How does a small helical protein grip a surface that is part greasy, part polar and studded with positive charge? This site on the flowering plant 50S ribosomal protein L18 combines hydrophobic side chains on β-strands, loops with exposed backbone, and several lysines and arginines. Covering it means displacing water, which is costly wherever a polar group is left without a partner.

What follows is a ranked series of variants of a 66-residue minibinder, each made from the running best and compared with it. Every structure and every verdict on binding here comes from computation, and none from experiment.

Target sequence: MMKSKYVLRVFLSAKHMTANVVEWNERRVVAEASTVEHAISNAFEWGRSCNEKAAESIGEVLAMRLKTEEPGARSGVHIDVENEIKKKGVECKEGIWAVINALRNRGVKVITDEDHNKGS

Starting binder: SRKARFFREGLGVLTRYIRKNPNDEAANIAKLELYDYSEKLEAGRLTPADLAAGRRIVAKYERLLQ

Backbone model:
């Protein structure tokens, strides 16, 4: 069975954030957005990578790129939110959710670990 | 400056490595760390420890590209 699976990944440094969507079976990045990009950095002041407004901008750009580059990913992108927070720290929780919510607001179905763990 | 050139070239190394290894999480983070150090340099805040860390990152991925 060769069903595509798309995974949202987030990478952080002290000052920057990148989010991308990977097609899991082929290990192919299908869309990416980062605060290092001129277009995104011009939308707000450079600052902490966990900045909620920066994360919102990343999600908006990523959603637009998914629509262009891999429209099929819009019907399901997975992320393990608990694991991402564990790796990045609780202070980044709002930034991670800002990315997710920006994607959802742009019509991307985002499936979280909470969705898989209902009834636990 | 020599340090600015180092970071610019180092970011090139990371970009080439990531193009060949797009799912490598550590490489994606390391590239952002090099951007952090480059910005510290431009602001006059790069410490010797920061420079040493940047050098270790670039050396690692140069070796992996060979």
């Amino acid at each position: 069975m060769m069903k595509s699976k798309y995974v949202l990944r987030v990478f952080l440094s002290a000052k920057h954030m990148t989010a991308n969507v990977v097609e899991w079976n082929e290990r192919r990045v299908v869309a990416e957005a980062s605060t290092v990009e001129h277009a995104i950095s011009n939308a707000f002041e450079w600052g902490r990578s966990c900045n909620e407004k920066a994360a919102e901008s990343i999600g908006e750009v990523l959603a637009m790129r998914l629509k262009t580059e891999e429209p099929g990913a819009r019907s399901g992108v997975h992320i393990d939110v608990e694991n991402e927070i564990k790796k990045k720290g609780v202070e980044c929780k709002e930034g991670i959710w800002a990315v997710i919510n920006a994607l959802r607001n742009r019509g991307v179905k985002v499936i979280t670990d909470e969705d898989h763990n209902k009834g636990s | 400056s020599r340090k600015a050139r180092f970071f610019r070239e180092g970011l090139g190394v990371l970009t080439r490595y990531i193009r060949k290894n797009p799912n490598d999480e550590a490489a994606n983070i390391a590239k952002l760390e090099l951007y952090d150090y480059s910005e510290k340099l431009e602001a006059g805040r790069l410490t010797p420890a920061d420079l040493a860390a940047g050098r270790r990152i670039v050396a690692k991925y140069e070796r992996l590209l060979q």

Target residues are always identified as such; all others belong to the binder.

## Variant 1: Tyr35→Leu

Problem: Tyr35, on the binder's second helix, rests against target Val36. What's the effect of Tyr35→Leu on binding?

Solution: Negative, and strongly so in the prediction. No reliable bound arrangement emerges. Leucine is hydrophobic too, so greasiness alone seems insufficient here. The starting design remains the running best.

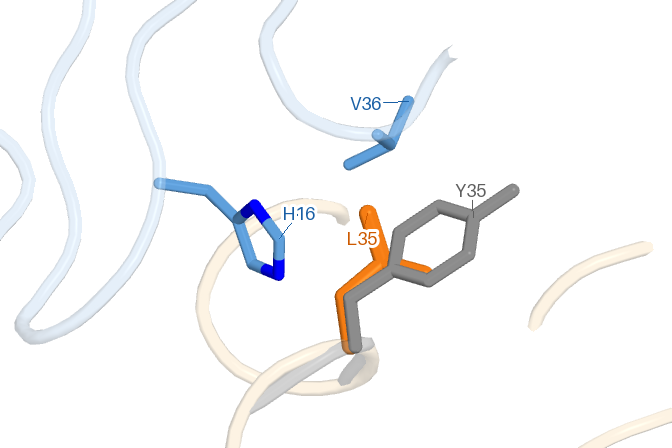
Tyr35→Leu, laid onto the earlier design's pose near target His16 and Val36, with the old side chain gray, the new one orange and target residues blue. Here and below, any dashes link polar atoms that lie close in one sampled model; only those that persist from model to model count as bonds in the text.

## Variant 2: Asn23→Leu

Problem: Loop residue Asn23 touches target Arg27 and hydrogen-bonds to its backbone, while its own backbone bonds to target Arg9. What happens to binding in the Asn23→Leu variant?

Solution: It likely goes up, by a lot. Leu23 gives up the bond to target Arg27, keeps the other, and nestles among target Arg9, Val22, Trp24 and Arg27. Valine, tryptophan and the arginines' hydrocarbon stems probably suit a nonpolar neighbor better than an amide. This becomes the running best.

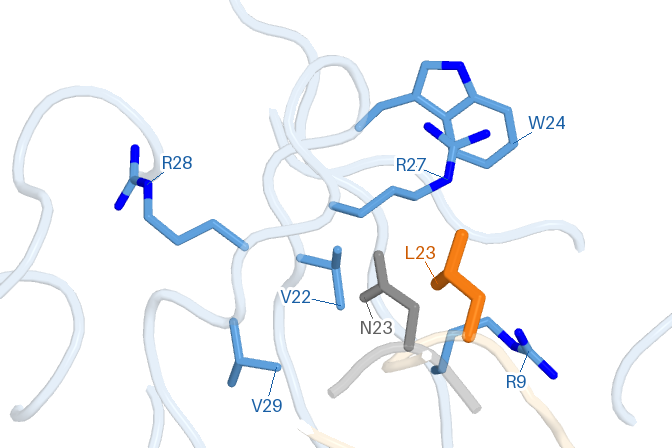
Asn23→Leu with target Arg9, Val22, Trp24 and Arg27.

## Variant 3: Asp36→Leu

Problem: Asp36, on the second helix, hydrogen-bonds to target Ser13 and the backbone of target Ala14, and leans on target Lys15. Is the Asp36→Leu variant a weaker or stronger partner?

Solution: Much weaker, the prediction suggests. The binder cannot be placed with confidence, plausibly because leucine crowds a polar loop while offering it no hydrogen bonds. Asp36 stays.

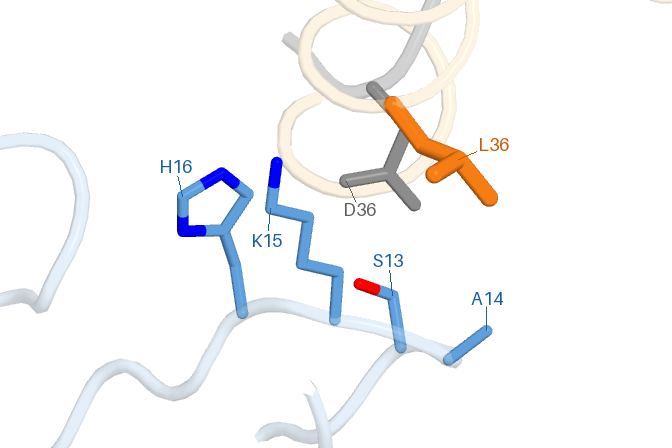
Asp36→Leu beside the target loop from Ser13 to His16.

## Variant 4: Leu11→Ile and Ala30→Gly

Problem: Neither Leu11, on the first helix, nor Ala30, on the second, touches the target consistently. In what direction, if any, would Leu11→Ile with Ala30→Gly move binding?

Solution: Upward, as modelled. The new residues make no lasting target contact either, so the contacts don't explain the gain, and neither mutation can be credited alone. Both join Leu23 in the running best.

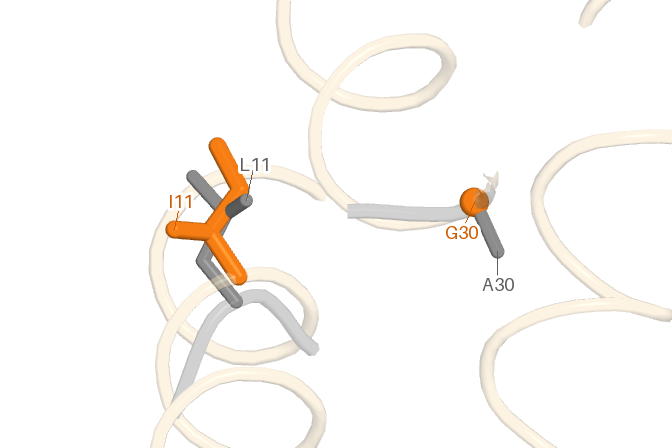
Leu11→Ile and Ala30→Gly, with no target residue close enough to draw.

## Variant 5: Asp36→Gln

Problem: In the running best, Asp36 hydrogen-bonds to target Ser13 and the backbone of target Ala14 and Lys15. Does Asp36→Gln damage binding?

Solution: It does; predicted binding suffers. Gln36 still lies against target Lys15 but makes none of those bonds. Elsewhere, Glu25 loses its salt bridge to target Lys87, and Leu32 trades target Phe11 for target Ser13. A longer, neutral amide seems a poor substitute for the carboxylate, so Asp36 is kept.

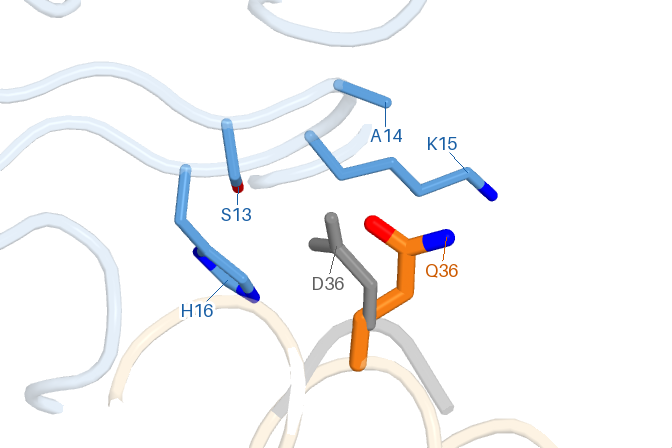
Asp36→Gln with target Ser13, Ala14, Lys15 and His16.

## Variant 6: Glu39→Ala

Problem: Glu39, a helical turn beyond Asp36, sits against target His16 and hydrogen-bonds to it. Is Glu39→Ala an upgrade?

Solution: No, a predicted downgrade. Ala39 only grazes target Lys15. A methyl group has little reach and cannot hydrogen-bond, so losing the histidine contact is the likely cost. Glu39 stays.

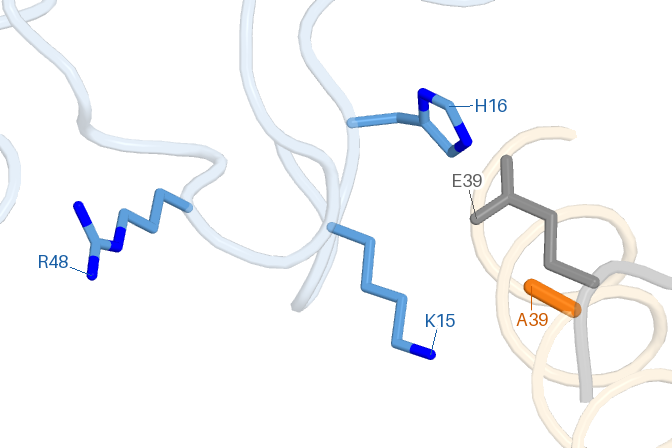
Glu39→Ala with target Lys15, His16 and Arg48.

## Variant 7: Tyr35→Leu

Problem: Tyr35 still meets target Val36, now in a binder carrying Ile11, Leu23 and Gly30. What's the effect of Tyr35→Leu in this setting?

Solution: Sharply negative, as computed. Leu35 does reach target Val36, and Leu32 adds a contact with target Ser13. However, Asp36 loses its bonds to the backbone of target Ala14 and Lys15, and Glu25 its bridge to target Lys87. Leucine may seat the helix differently, disturbing contacts along its length. Tyr35 is retained.

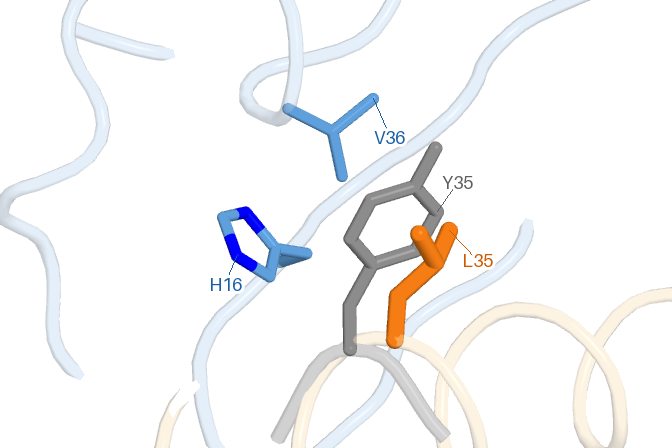
Tyr35→Leu beside target His16 and Val36.

## Variant 8: Leu32→Ile

Problem: Leu32, midway along the second helix, fits against target Phe11, Leu12, His16 and Met17. What happens to binding in the Leu32→Ile variant?

Solution: It likely goes down steeply. Ile32 keeps target Phe11 and His16 and picks up target Ser13, but loses target Leu12 and Met17. The two side chains are isomers, which points to shape: isoleucine branches nearer the backbone and probably fills this spot less well. Leu32 stays.

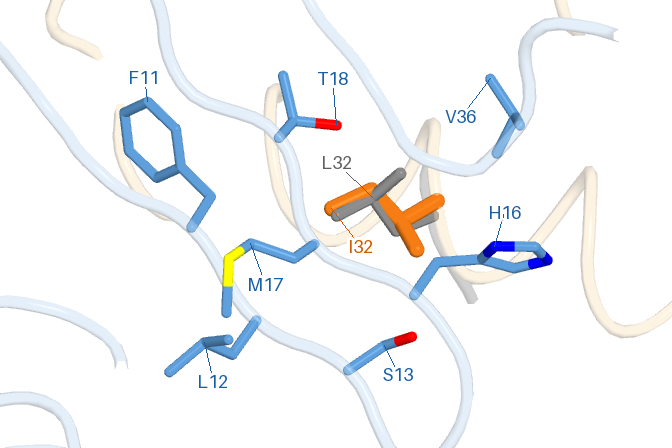
Leu32→Ile among target Phe11, Leu12, Ser13, His16 and Met17.

## Variant 9: Glu39→Asp

Problem: Glu39→Asp shortens the acid that touches and hydrogen-bonds to target His16. Is this variant a weaker or stronger partner?

Solution: Apparently neither, going by the prediction. Asp39 keeps the hydrogen bond without the packing, and Glu25 loses a salt bridge to target Arg9. Set beside the alanine result, this suggests that the bond to histidine matters more than side-chain length. The running best keeps Glu39.

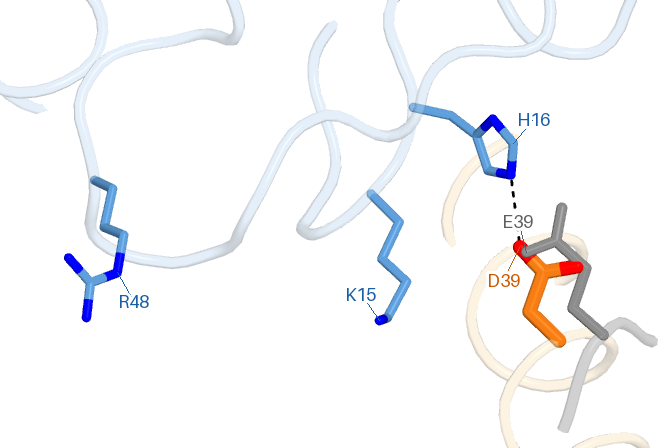
Glu39→Asp with target Lys15, His16 and Arg48.

## Variant 10: Glu25→Asp and Asp36→Asn

Problem: Glu25, early in the second helix, touches target Phe11 and forms salt bridges with target Arg9, Lys87 and Lys88. Asp36 bonds to the target's Ser13 to Lys15 loop. Which way, if any, would Glu25→Asp with Asp36→Asn move binding?

Solution: Far downward, as modelled. Asp25 keeps the bridges, though it sits near the like charge of target Glu84. Asn36 touches target Lys15 but loses the hydrogen bonds. That loss is a plausible cause, although the paired mutations cannot be separated. Neither is kept.

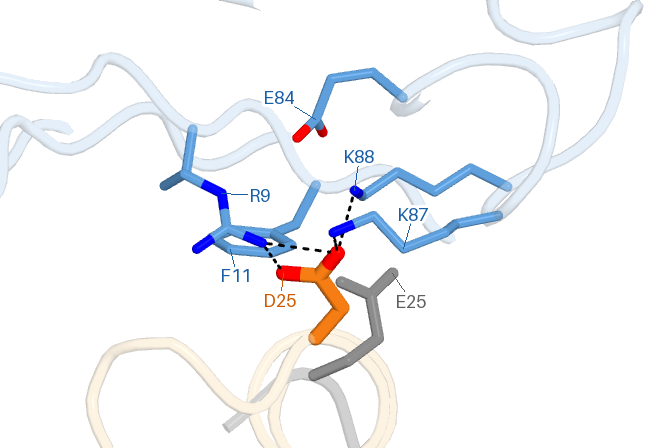
Glu25→Asp with target Arg9, Phe11, Glu84, Lys87 and Lys88.

## Variant 11: Leu32→Met and Glu33→Lys

Problem: Leu32 contacts target Phe11, Leu12, His16 and Met17, while neighboring Glu33 just brushes target Ser13. Does Leu32→Met with Glu33→Lys damage binding?

Solution: It does; binding is expected to suffer. Met32 adds target Ser13 and Thr18 to leucine's contacts, Lys33 finds no steady partner, and Glu39 gains a bridge to target Lys15. Meanwhile Leu23 parts from target Arg27, Glu25 loses its bridge to target Lys87, and Asp36 its bond to target Ser13. Those losses may outweigh the gains. Both mutations are dropped.

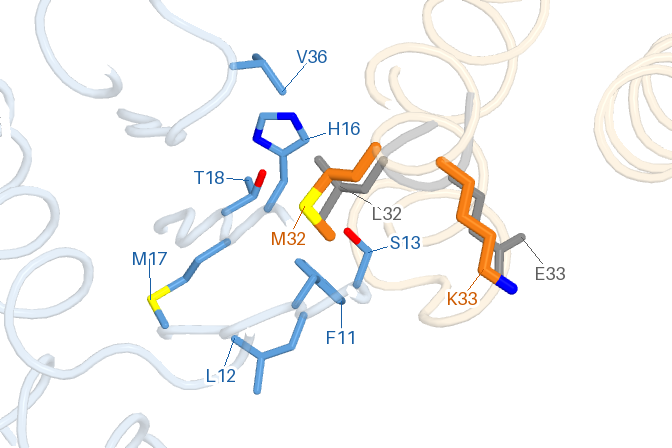
Leu32→Met and Glu33→Lys with target Phe11, Leu12, Ser13, His16, Met17 and Thr18.

## Variant 12: Pro22→Val

Problem: Pro22, in the loop beside Leu23, lies against target Arg27 and Val29. Is Pro22→Val an upgrade?

Solution: Yes, a predicted upgrade. The new valine keeps both contacts and also reaches the target's own Val22, probably extending the hydrophobic patch around Leu23. The gain comes even though Glu25 now sits near negatively charged target Glu84. This is the new running best.

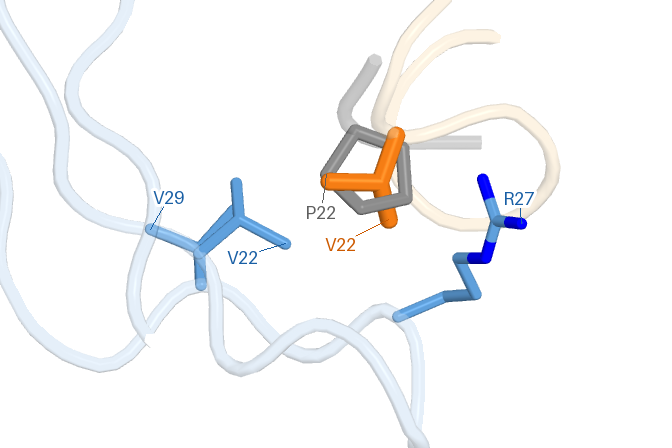
Pro22→Val with target Val22, Arg27 and Val29.

## Variant 13: Glu25→Lys

Problem: Glu25 touches target Phe11 and Lys87, bridges to target Lys87 and Lys88, and lies near target Glu84. What's the effect of Glu25→Lys on binding?

Solution: Neutral, as computed. Lys25 loses the bridges and brings positive charge near target Lys87, yet still packs against that lysine and target Phe11. The bridges may be worth little, as is common where water competes for the charges. The running best keeps Glu25.

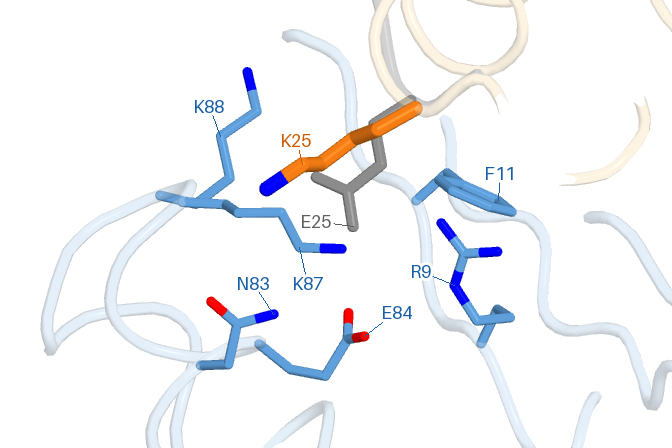
Glu25→Lys with target Phe11, Glu84, Lys87 and Lys88.

## Variant 14: Val22→Leu and Glu25→Phe

Problem: The binder's Val22 contacts target Val22, Arg27 and Val29, while Glu25 meets target Phe11, Lys87 and Lys88. What happens to binding with Val22→Leu and Glu25→Phe together?

Solution: It likely falls a long way. No trustworthy complex emerges, so there are no contacts to interpret. Both side chains grow, making crowding possible, but neither can be singled out. The running best is unchanged.

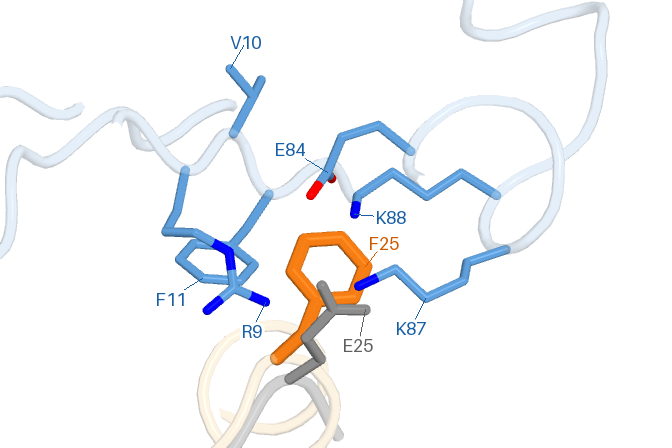
Glu25→Phe, laid onto the earlier design's pose near target Arg9, Phe11, Glu84, Lys87 and Lys88.

## Variant 15: Leu23→Tyr and Asp36→Glu

Problem: Leu23 now rests on target Trp24 and Arg27, and Asp36 bonds to target Ser13, Ala14 and Lys15. Do Leu23→Tyr and Asp36→Glu make a weaker or stronger partner?

Solution: Weaker, it appears from the model. Tyr23 keeps the packing and hydrogen-bonds to the backbone of target Trp24, while its own backbone bonds to target Arg9. Glu36 preserves the loop bonds and touches more of that loop. Leu32 gains target Ser13, but Ile29 loses target Phe11. The larger residues may nudge the helix, though the contacts offer no clear explanation. Neither is kept.

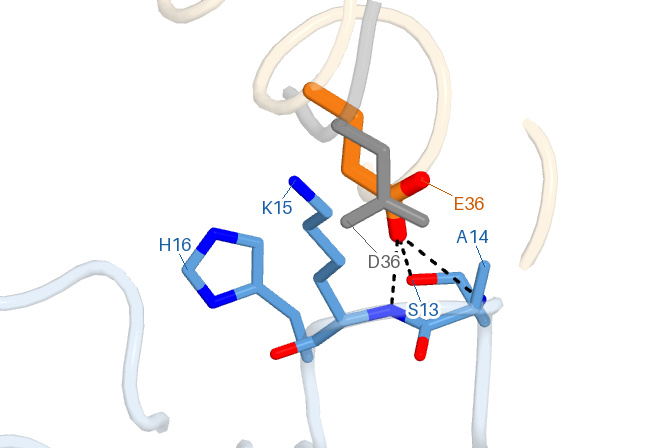
Asp36→Glu with target Ser13, Ala14, Lys15 and His16.

## Variant 16: Leu32→His

Problem: Leu32 is surrounded by target Phe11, Leu12, His16 and Met17. In what direction, if any, would Leu32→His move binding?

Solution: Downward, by a large predicted margin. The binder finds no convincing position on the target. A flat, polar ring probably suits neither the shape nor the chemistry of this largely hydrophobic spot. Leu32 remains.

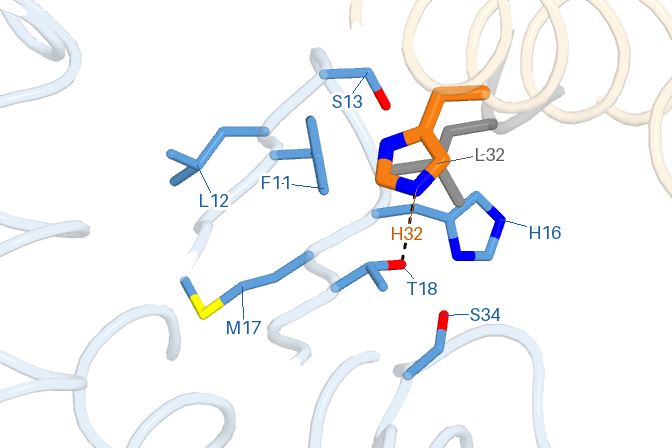
Leu32→His among target Phe11, Leu12, His16 and Met17.

## Variant 17: Leu23→Tyr and Glu25→Trp

Problem: Leu23 contacts target Trp24 and Arg27, and Glu25 touches target Phe11 while bridging to target Lys87 and Lys88. Does Leu23→Tyr with Glu25→Trp damage binding?

Solution: It does; modelled binding suffers. Tyr23 keeps leucine's contacts and again bonds to the backbone of target Trp24. Trp25 lies against target Phe11 and Lys87, without salt bridges. Both variants containing Tyr23 fare worse, which casts suspicion on it, but neither tests it alone. The running best stands.

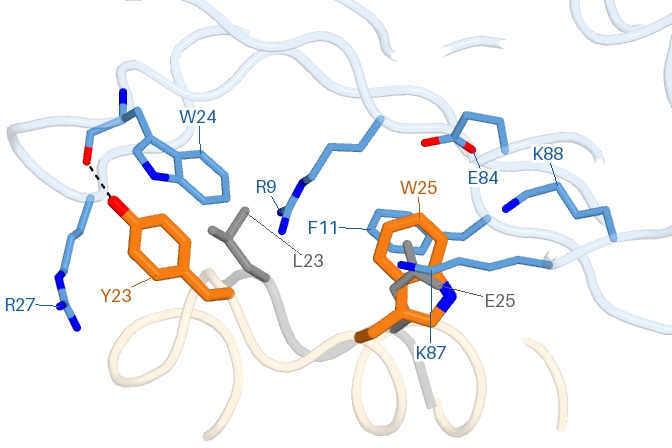
Glu25→Trp and Leu23→Tyr with target Phe11, Trp24, Arg27, Lys87 and Lys88.

## Variant 18: Glu33→Asp

Problem: Glu33, on the second helix, makes only glancing contact with target Ser13. Is Glu33→Asp an upgrade?

Solution: No, more of a sidegrade in the prediction. Asp33 skims the same serine. With the charge preserved and so little contact at stake, the target probably sees little difference. Glu33 stays.

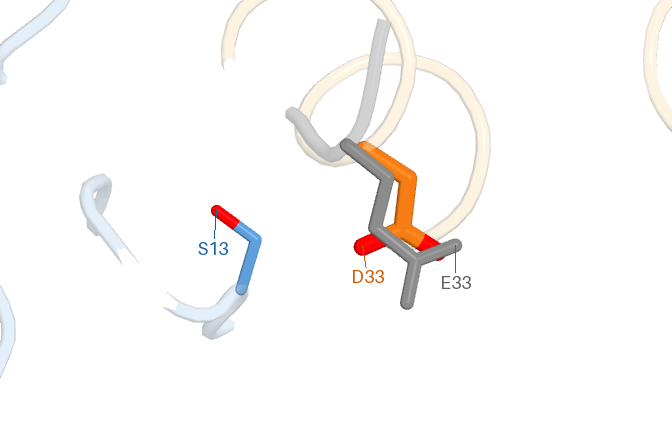
Glu33→Asp beside target Ser13.

## Variant 19: Tyr35→Ala

Problem: Tyr35→Ala removes the ring that rests against target Val36. What's its effect on binding?

Solution: Negative, as predicted. Ala35 scarcely reaches target His16 and Val36, and Glu25 stops packing against target Lys87. Lost ring contact probably contributes. Yet alanine costs less than leucine did in earlier backgrounds, so an ill-fitting shape may be more disruptive than a gap. Tyr35 stays.

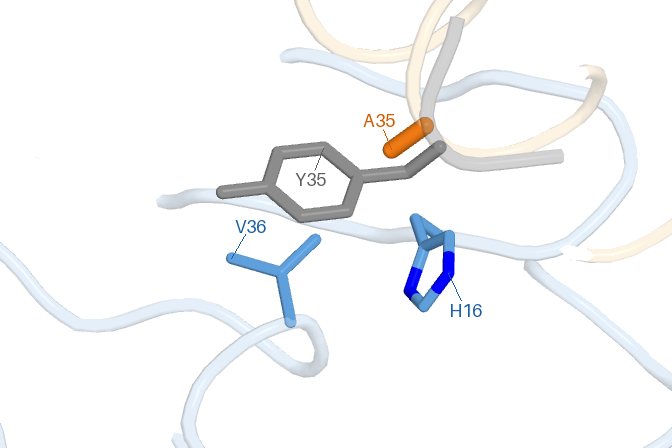
Tyr35→Ala with target His16 and Val36.

## What this target wants

The overall best is variant 12, carrying Leu11→Ile, Pro22→Val, Asn23→Leu and Ala30→Gly. It ranks far above the start in predicted binding, and its interface is modelled with confidence.

Final binder: SRKARFFREGIGVLTRYIRKNVLDEAANIGKLELYDYSEKLEAGRLTPADLAAGRRIVAKYERLLQ

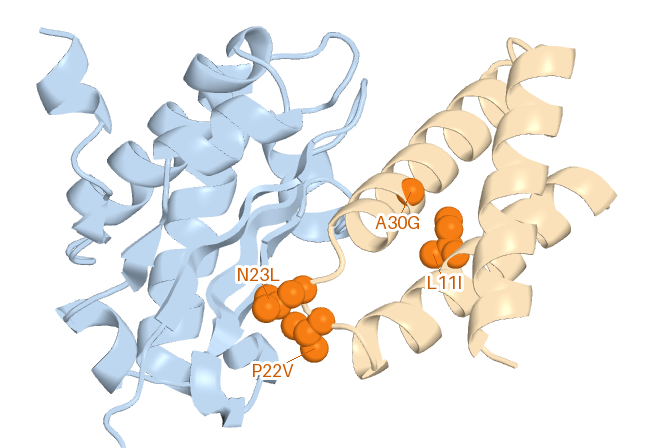
The whole final complex, with the target pale blue, the binder pale orange and side chains that differ from the start as orange spheres.

The predictions favor a second helix that pairs a precise hydrophobic fit with well-placed acids. Position 32 wants leucine against target Phe11, Leu12, His16 and Met17, with Asn28 and Ile29 also covering that phenylalanine. Position 35 prefers tyrosine against target Val36. Position 36 does best with aspartate, bonded to target Ser13 and the adjoining backbone, and position 39 accepts either acid as a hydrogen-bond partner for target His16.

In the binder's loop, the predictions favor modest aliphatic side chains: valine at 22 and leucine at 23, together covering target Val22, Trp24, Arg27 and Val29. Ile11 and Gly30 help when introduced together, for reasons the contacts don't reveal. Position 25 tolerates charge reversal, and position 33 a shorter acid.

The changes to avoid, by these predictions, are isoleucine or histidine at 32, leucine or alanine at 35, neutral replacements at 36, and alanine at 39. Aromatics at 23 and 25 also look unpromising, though they appear only in paired mutations. Extra contacts alone do not ensure better predicted binding, especially when they come with losses elsewhere along the interface.